Researcher: The target is UPF0434 protein EBU74_07460, from a Betaproteobacteria bacterium.

Target sequence: MDSKLLEILACPRSKQPLTMGKGGRYLICESERIAYPIIDGIPHLLESSAIALQDITTADLAAPDHSPAANTPN

Starting minibinder: MEEEEEEEIEIAKLLAELALKMIKRLKKEGRGKSGALYFPSEYKDGVLTFTIYISRGGKDKKLAIAAKAPPSVEKIFEKEFKKIIKKN

Structure prediction before any mutation:
Amino acid sequence: MDSKLLEILACPRSKQPLTMGKGGRYLICESERIAYPIIDGIPHLLESSAIALQDITTADLAAPDHSPAANTPN
Amino acid sequence: MEEEEEEEIEIAKLLAELALKMIKRLKKEGRGKSGALYFPSEYKDGVLTFTIYISRGGKDKKLAIAAKAPPSVEKIFEKEFKKIIKKN
């Protein structure tokens, strides 16, 4: 995925920026709590292609880029 | 201002390249077959969205792109995309 392309892509539902998931297989829309799959280097930015974050593996769910606060105390 | 035009052109080219990849993917899913190809676009809330369809035998395959872009990018993108479509 071209890094410049990633900067301009947006969630078709929320219109918010997307974050690359760990492993490069998903573009994550945190506000909608969904992910769009990347297949053959093509992001499938269709609402019908959206997958709930709970349905993808934790290895692919990485926080935005890097979360320095691994802990979120109450 | 000229910096904005250069950025708009860069965005449009990136989107057109992605759109070409999407067309190739859709054609690959149809195993080399192609139906009517069309791509409605929408600009809303600072986001340019367009959908690429291959309509075949009453069944549509589609992919979409949504990107942050000013409204002028839509016209630039359409020009670039039409060039790609004519060659394919």

Modeller: All structures and binding outcomes here are computed predictions, not measurements.

Researcher: What does G30→F do? The binder's G30, in helix 1, makes no steady contact with the target.

Modeller: The predicted effect is positive, so this design becomes the current lead. F30 makes no steady contact either, although the binder's R25 now packs against the target's D40. The contacts don't clearly explain the gain.

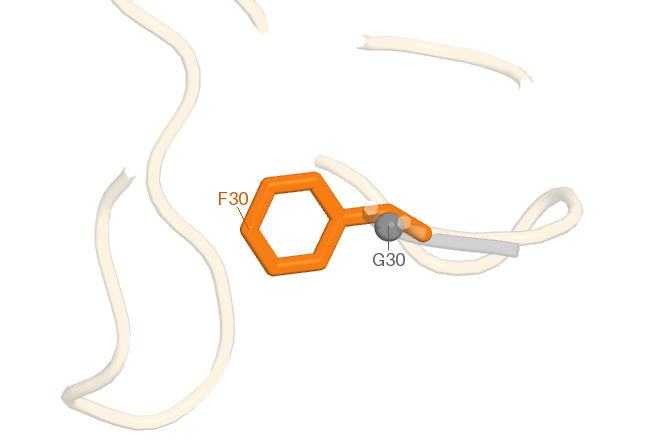
G30→F, with no target residue close enough to draw; close-ups show old side chains in gray, new ones in orange and target residues in blue. Only one of the repeated predictions is pictured each time, with dashes for its possible hydrogen bonds; the text counts only contacts that most of the models share.

Researcher: And K21→M, on the same helix? The lysine rests against the target's I42.

Modeller: The predicted effect is neutral, and the lead stands. Methionine also rests on I42, suggesting that the carbon chain shared by both residues is enough for this contact.

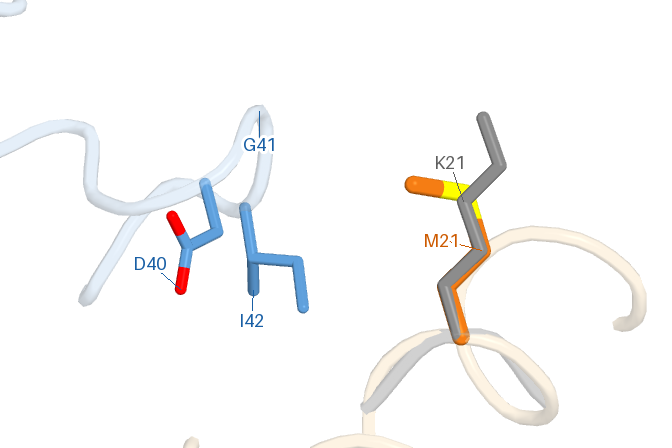
K21→M beside the target's D40, G41 and I42.

Researcher: Take K21→L with A64→Y and I65→S, both in strand 4. K21 touches the target's I42, A64 forms a backbone hydrogen bond with its L45 and packs against L46, and I65 contacts P43 and L45.

Modeller: The predicted effect is strongly negative, and the model cannot place the binder reliably. Tyrosine may crowd the strand, while serine gives up hydrophobic surface, but neither can be singled out.

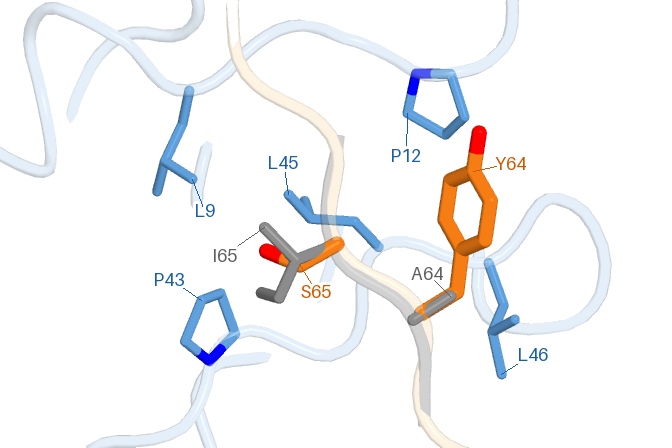
A64→Y and I65→S near the target's L9, P12, P43, L45 and L46.

Researcher: What about I11→Y, A66→V and K68→R? In helix 1, I11 only grazes the target's K4 and I8. In strand 4, A66 and K68 form backbone hydrogen bonds with its A10 and I8 respectively, and A66 also touches P12.

Modeller: Here the predicted effect is large and positive, giving a new lead. Y11 packs against the target's K4 and I8 and hydrogen bonds to its E7. Both backbone bonds survive, V66 packs on A10 as well as P12, and R68 bonds to the backbone of the target's K15.

The binder's E10 and L14 also pick up the target's K4 and D2 respectively, while A64 and I65 lose contacts. The larger side chains probably fill space and reach new polar partners, though their individual shares are unknown.

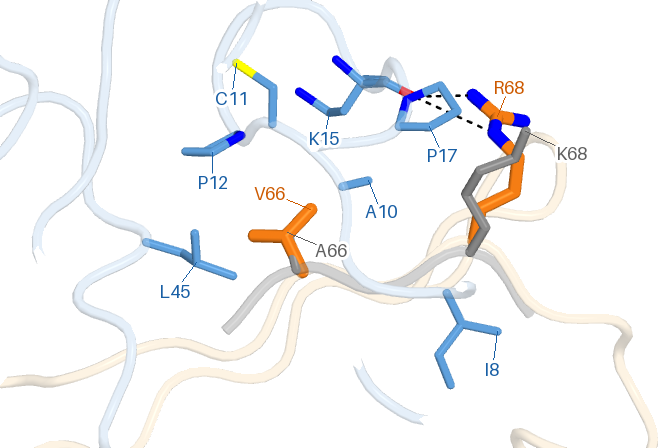
A66→V and K68→R with the target's I8, A10, C11, P12, K15, P17 and L45.

Researcher: In this lead, the binder's A64 just brushes the target's P43, L45 and L46. How does A64→G fare?

Modeller: Its predicted effect is negative, so it is dropped. Glycine brushes the same residues, and the contacts offer no explanation.

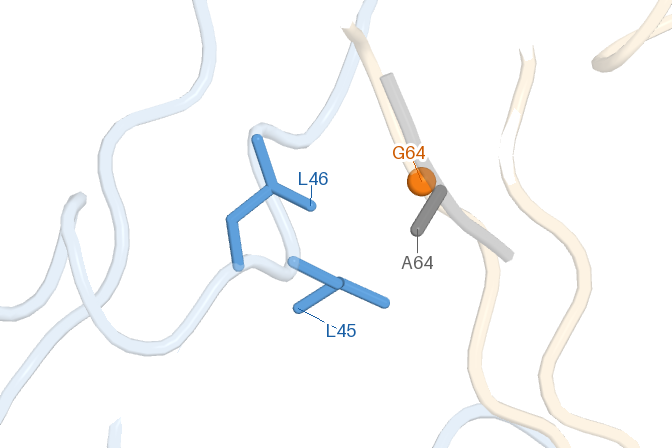
A64→G beside the target's L45 and L46.

Researcher: Suppose A64→G comes with K21→M and K83→E. A64 has those faint contacts, K21 lies on the target's I42, and K83, in helix 2, has no steady partner.

Modeller: That combination also has a negative predicted effect. M21 keeps I42, G64 remains marginal, and E83 gains no partner. The result resembles A64→G alone, so the other substitutions apparently offer no rescue.

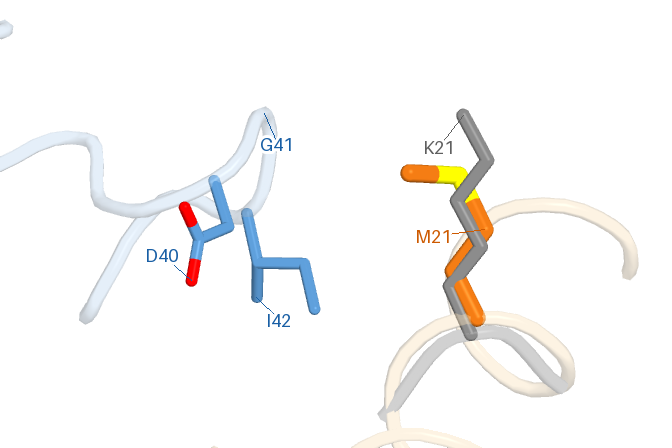
K21→M next to the target's D40, G41 and I42.

Researcher: Next is K61→R, at a strand 4 position with no stable target contact.

Modeller: The prediction is essentially unchanged. Arginine preserves the charge and finds no partner either, so the lead stays.

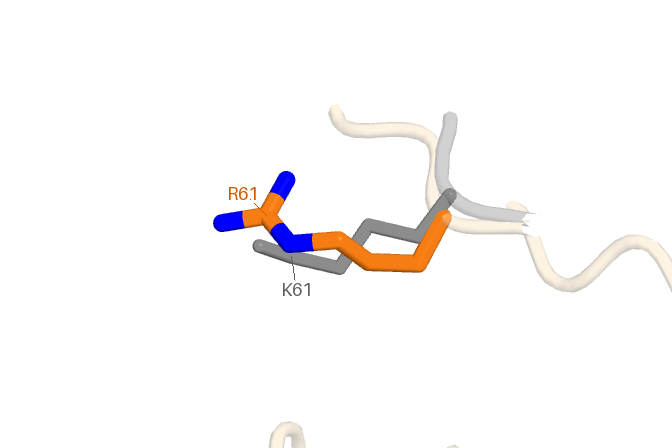
K61→R, with no target residue near enough to show.

Researcher: What does K21→M do alone on the current lead, where the lysine still meets the target's I42?

Modeller: Again the predicted effect is neutral. Methionine holds the same contact, so the charge here seems dispensable, but removing it brings no advantage.

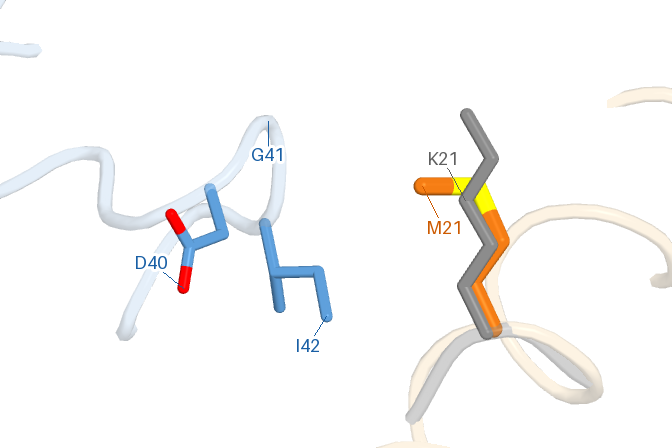
K21→M alongside the target's D40, G41 and I42.

Researcher: Consider A19→G and K28→R in helix 1, plus K82→A in helix 2. None of the original residues steadily touches the target.

Modeller: Together their predicted effect is neutral, and none is kept. R28 forms a salt bridge with the target's D40, while G19 and A82 stay out of contact. The bridge may be worth little, or a helix-weakening glycine may offset it.

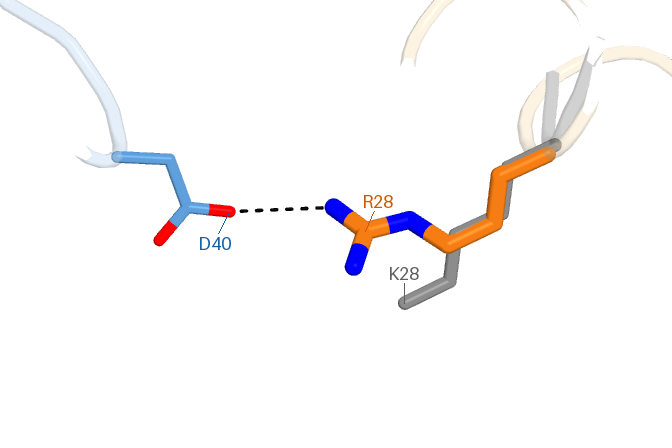
K28→R and the target's D40.

Researcher: How about L63→E? This strand 4 leucine packs against the target's H44.

Modeller: The predicted effect is negative. E63 hydrogen bonds to H44, as does the binder's R25, but the leucine packing is gone. The new bonds probably fail to repay that loss and the cost of drawing a charged group away from water.

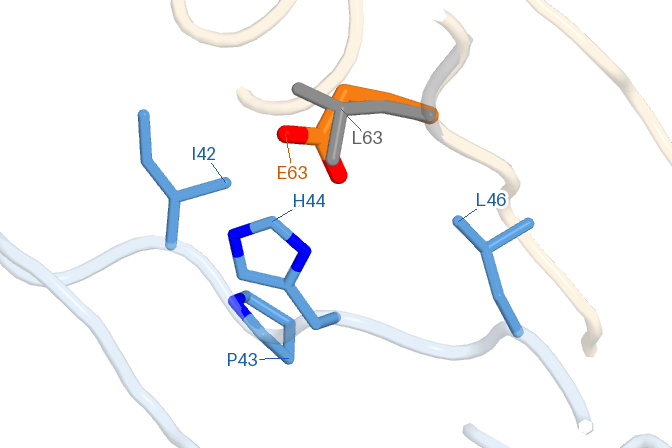
L63→E among the target's I42, P43, H44 and L46.

Researcher: And K24→R and K28→R in helix 1, with S41→I in strand 2? All start without steady target contacts.

Modeller: This design comes out negative in the predictions. None of the new residues engages the target, so R28's earlier bridge to D40 is evidently not dependable. The contacts leave the decline unexplained.

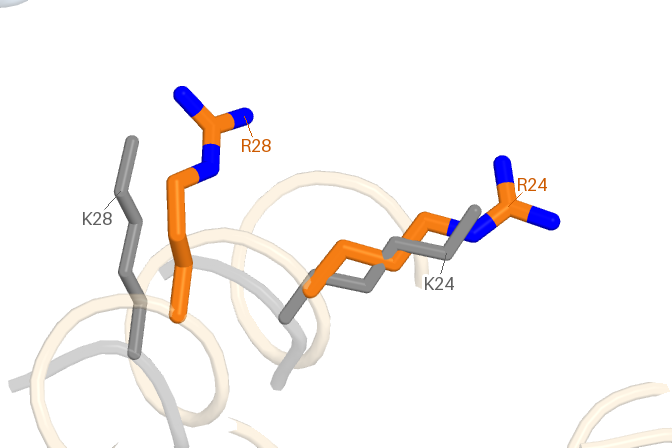
K24→R and K28→R, with no target residue in drawing range.

Researcher: What if A64→G is combined with M1→S and N88→Q? The binder's two end residues have no steady contacts, and A64 grazes the target's P43, L45 and L46.

Modeller: The predicted effect is positive, and all three enter the current lead. The ends remain free and G64 still only grazes, but the binder's L63 now also packs on the target's I42. That could help, although the cause is unclear. Since A64→G was unfavorable alone, this is no evidence that glycine itself is preferred.

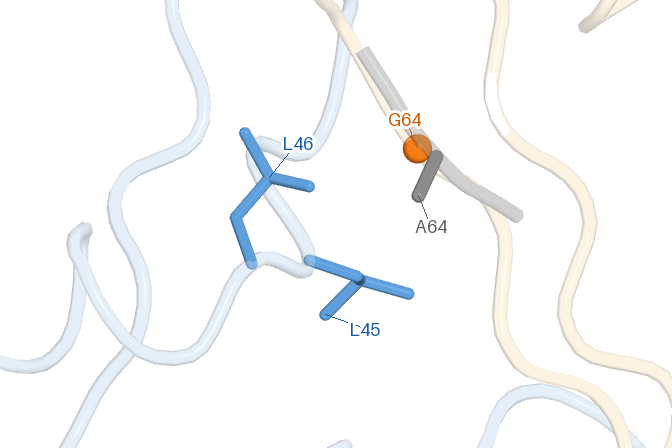
A64→G next to the target's L45 and L46.

Researcher: Now L18→V, G64→T and A67→I. The binder's L18, in helix 1, packs against the target's L5 and P43. G64 keeps its faint contacts, and A67, in strand 4, sits against the target's I8.

Modeller: The predicted effect is sharply negative, with no trustworthy binding arrangement. Valine is shorter than leucine and less suited to a helix, while threonine and isoleucine add bulk along the strand. Any of these could spoil the fit.

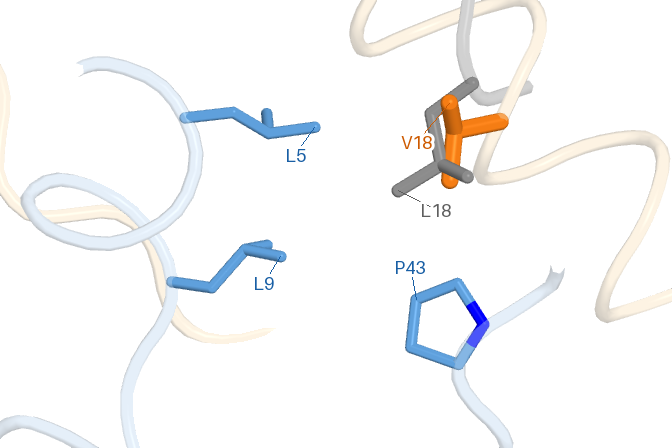
L18→V near the target's L5, L9 and P43.

Researcher: What follows from K62→E, where the strand 4 lysine leans on the target's L46?

Modeller: There is no appreciable predicted effect, and the lead is retained. Glutamate leans on L46 too, which suggests that the contact uses the side chain's carbon stem and tolerates either charge.

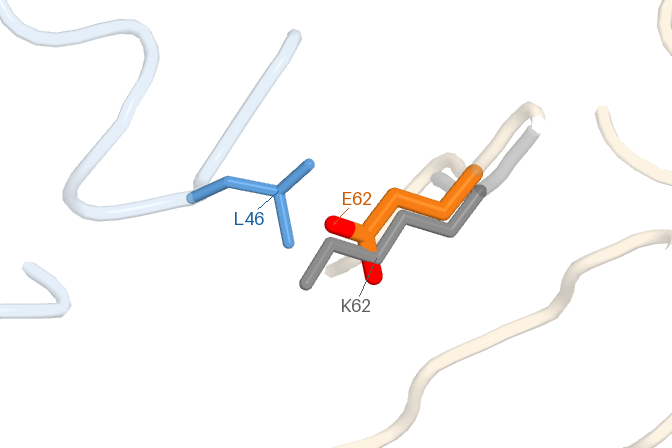
K62→E beside the target's L46.

Researcher: Take E7→Q, L14→W and A67→V. In helix 1, the binder's E7 forms a salt bridge with the target's K4, and L14 covers its D2, K4 and L5. A67 contacts its I8.

Modeller: The prediction shows a large negative effect. Q7 loses the bridge, W14 keeps D2 and K4 but loses L5, and the binder's E10 no longer meets K4. V67 touches the target's L9 as well as I8. A loosened hold on the target's helix is a plausible cause, though the substitutions cannot be separated.

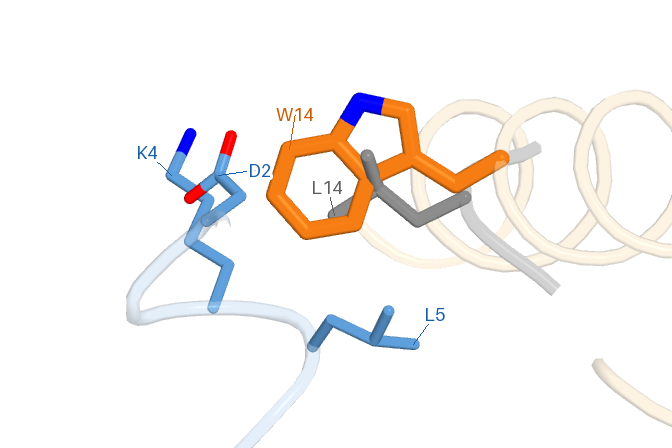
L14→W with the target's D2, K4 and L5.

Researcher: And E7→R, R25→K and A67→R? The binder's E7 pairs with the target's K4, R25 bridges to its D40 and packs on I42, and A67 rests on I8.

Modeller: This design's predicted effect is heavily negative, and its placement on the target is uncertain. R7 would put a positive charge near K4, K25 has a shorter reach, and R67 brings bulk and charge to a hydrophobic contact. Each enlargement of A67 has accompanied a large predicted loss, but always alongside other substitutions.

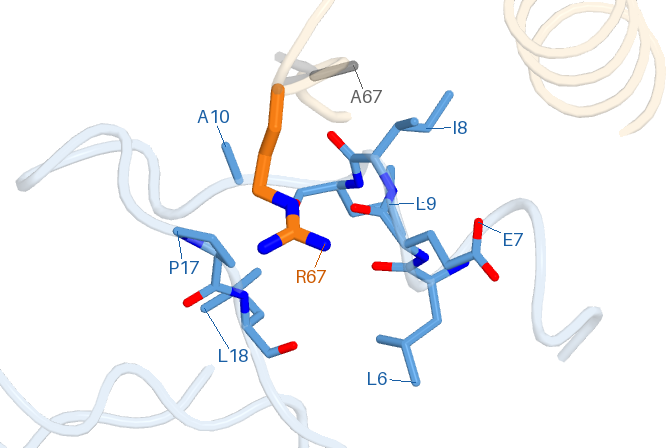
A67→R laid onto the current lead's pose, near the target's L6, E7, I8, L9, A10, P17 and L18.

Researcher: What about A69→V, in the loop after strand 4? The alanine has no steady target contact.

Modeller: The predicted effect is neutral, so alanine stays. V69 reaches the target's I8, while the binder's L63 loses I42. The gain and loss may cancel.

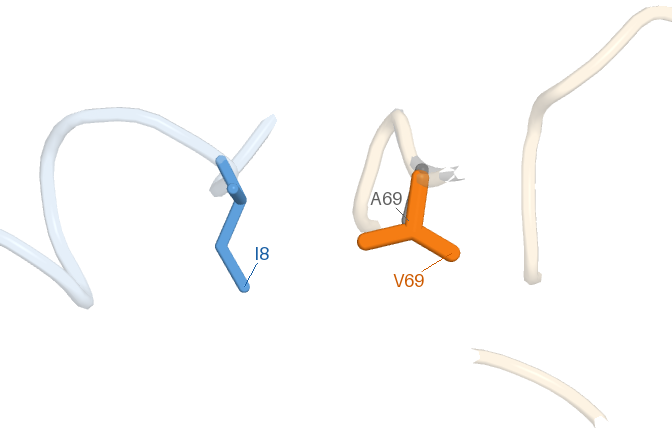
A69→V beside the target's I8.

Researcher: And G58→S, at another loop position without a steady partner?

Modeller: Predicted binding stays about the same. Serine doesn't engage the target either, and the lead is unchanged.

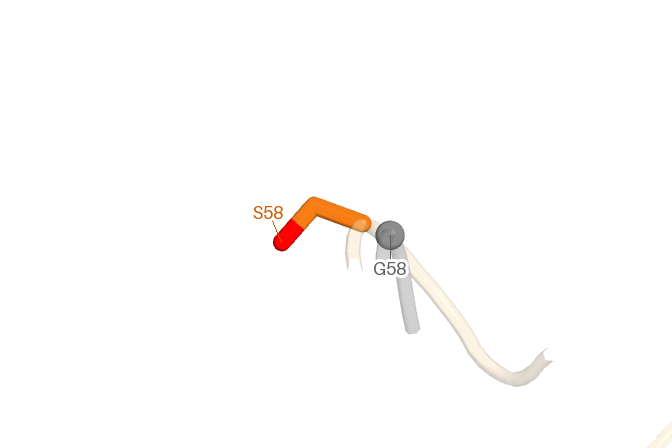
G58→S, with no target residue close enough to appear.

Researcher: Which design is best overall?

Modeller: The one carrying M1→S, I11→Y, G30→F, A64→G, A66→V, K68→R and N88→Q. It is predicted to bind far better than the start, and its interface is modelled with confidence.

Final sequence: SEEEEEEEIEYAKLLAELALKMIKRLKKEFRGKSGALYFPSEYKDGVLTFTIYISRGGKDKKLGIVARAPPSVEKIFEKEFKKIIKKQ

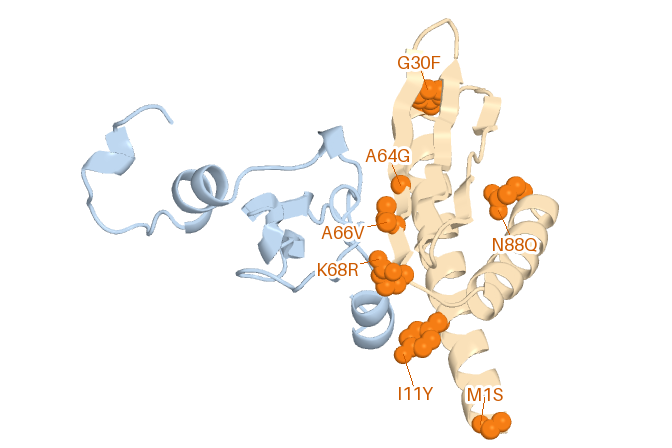
The final complex, with the target pale blue, the binder pale orange and side chains that differ from the start as orange spheres.

Researcher: What does this target want from a binder?

Modeller: The predictions favor a helix and a strand working together. On the binder's helix 1, Y11, L14, L15 and L18 supply hydrophobic packing across the target's K4, L5, I8 and P43, with the tyrosine also bonding to its E7. Complementary charges flank that patch: an acid at binder position 7 for the target's K4, and arginine at 25 for its D40. The binder's K21 and M22 cover the target's I42, and methionine serves equally well at 21.

On strand 4, the predictions favor backbone hydrogen bonds from positions 66 and 68 to the target's A10 and I8. The best design has valine at 66 against P12, a small alanine at 67 against I8, arginine at 68 reaching the backbone of K15, and leucine at 63 against I42 and H44. Position 62 accepts either charge.

The clearest thing to avoid is trading leucine at 63 for an acid. Combined substitutions also caution against enlarging 64 or 67, shrinking 18 or 65, placing tryptophan at 14, or removing the acid at 7. An extra contact does not by itself improve predicted binding.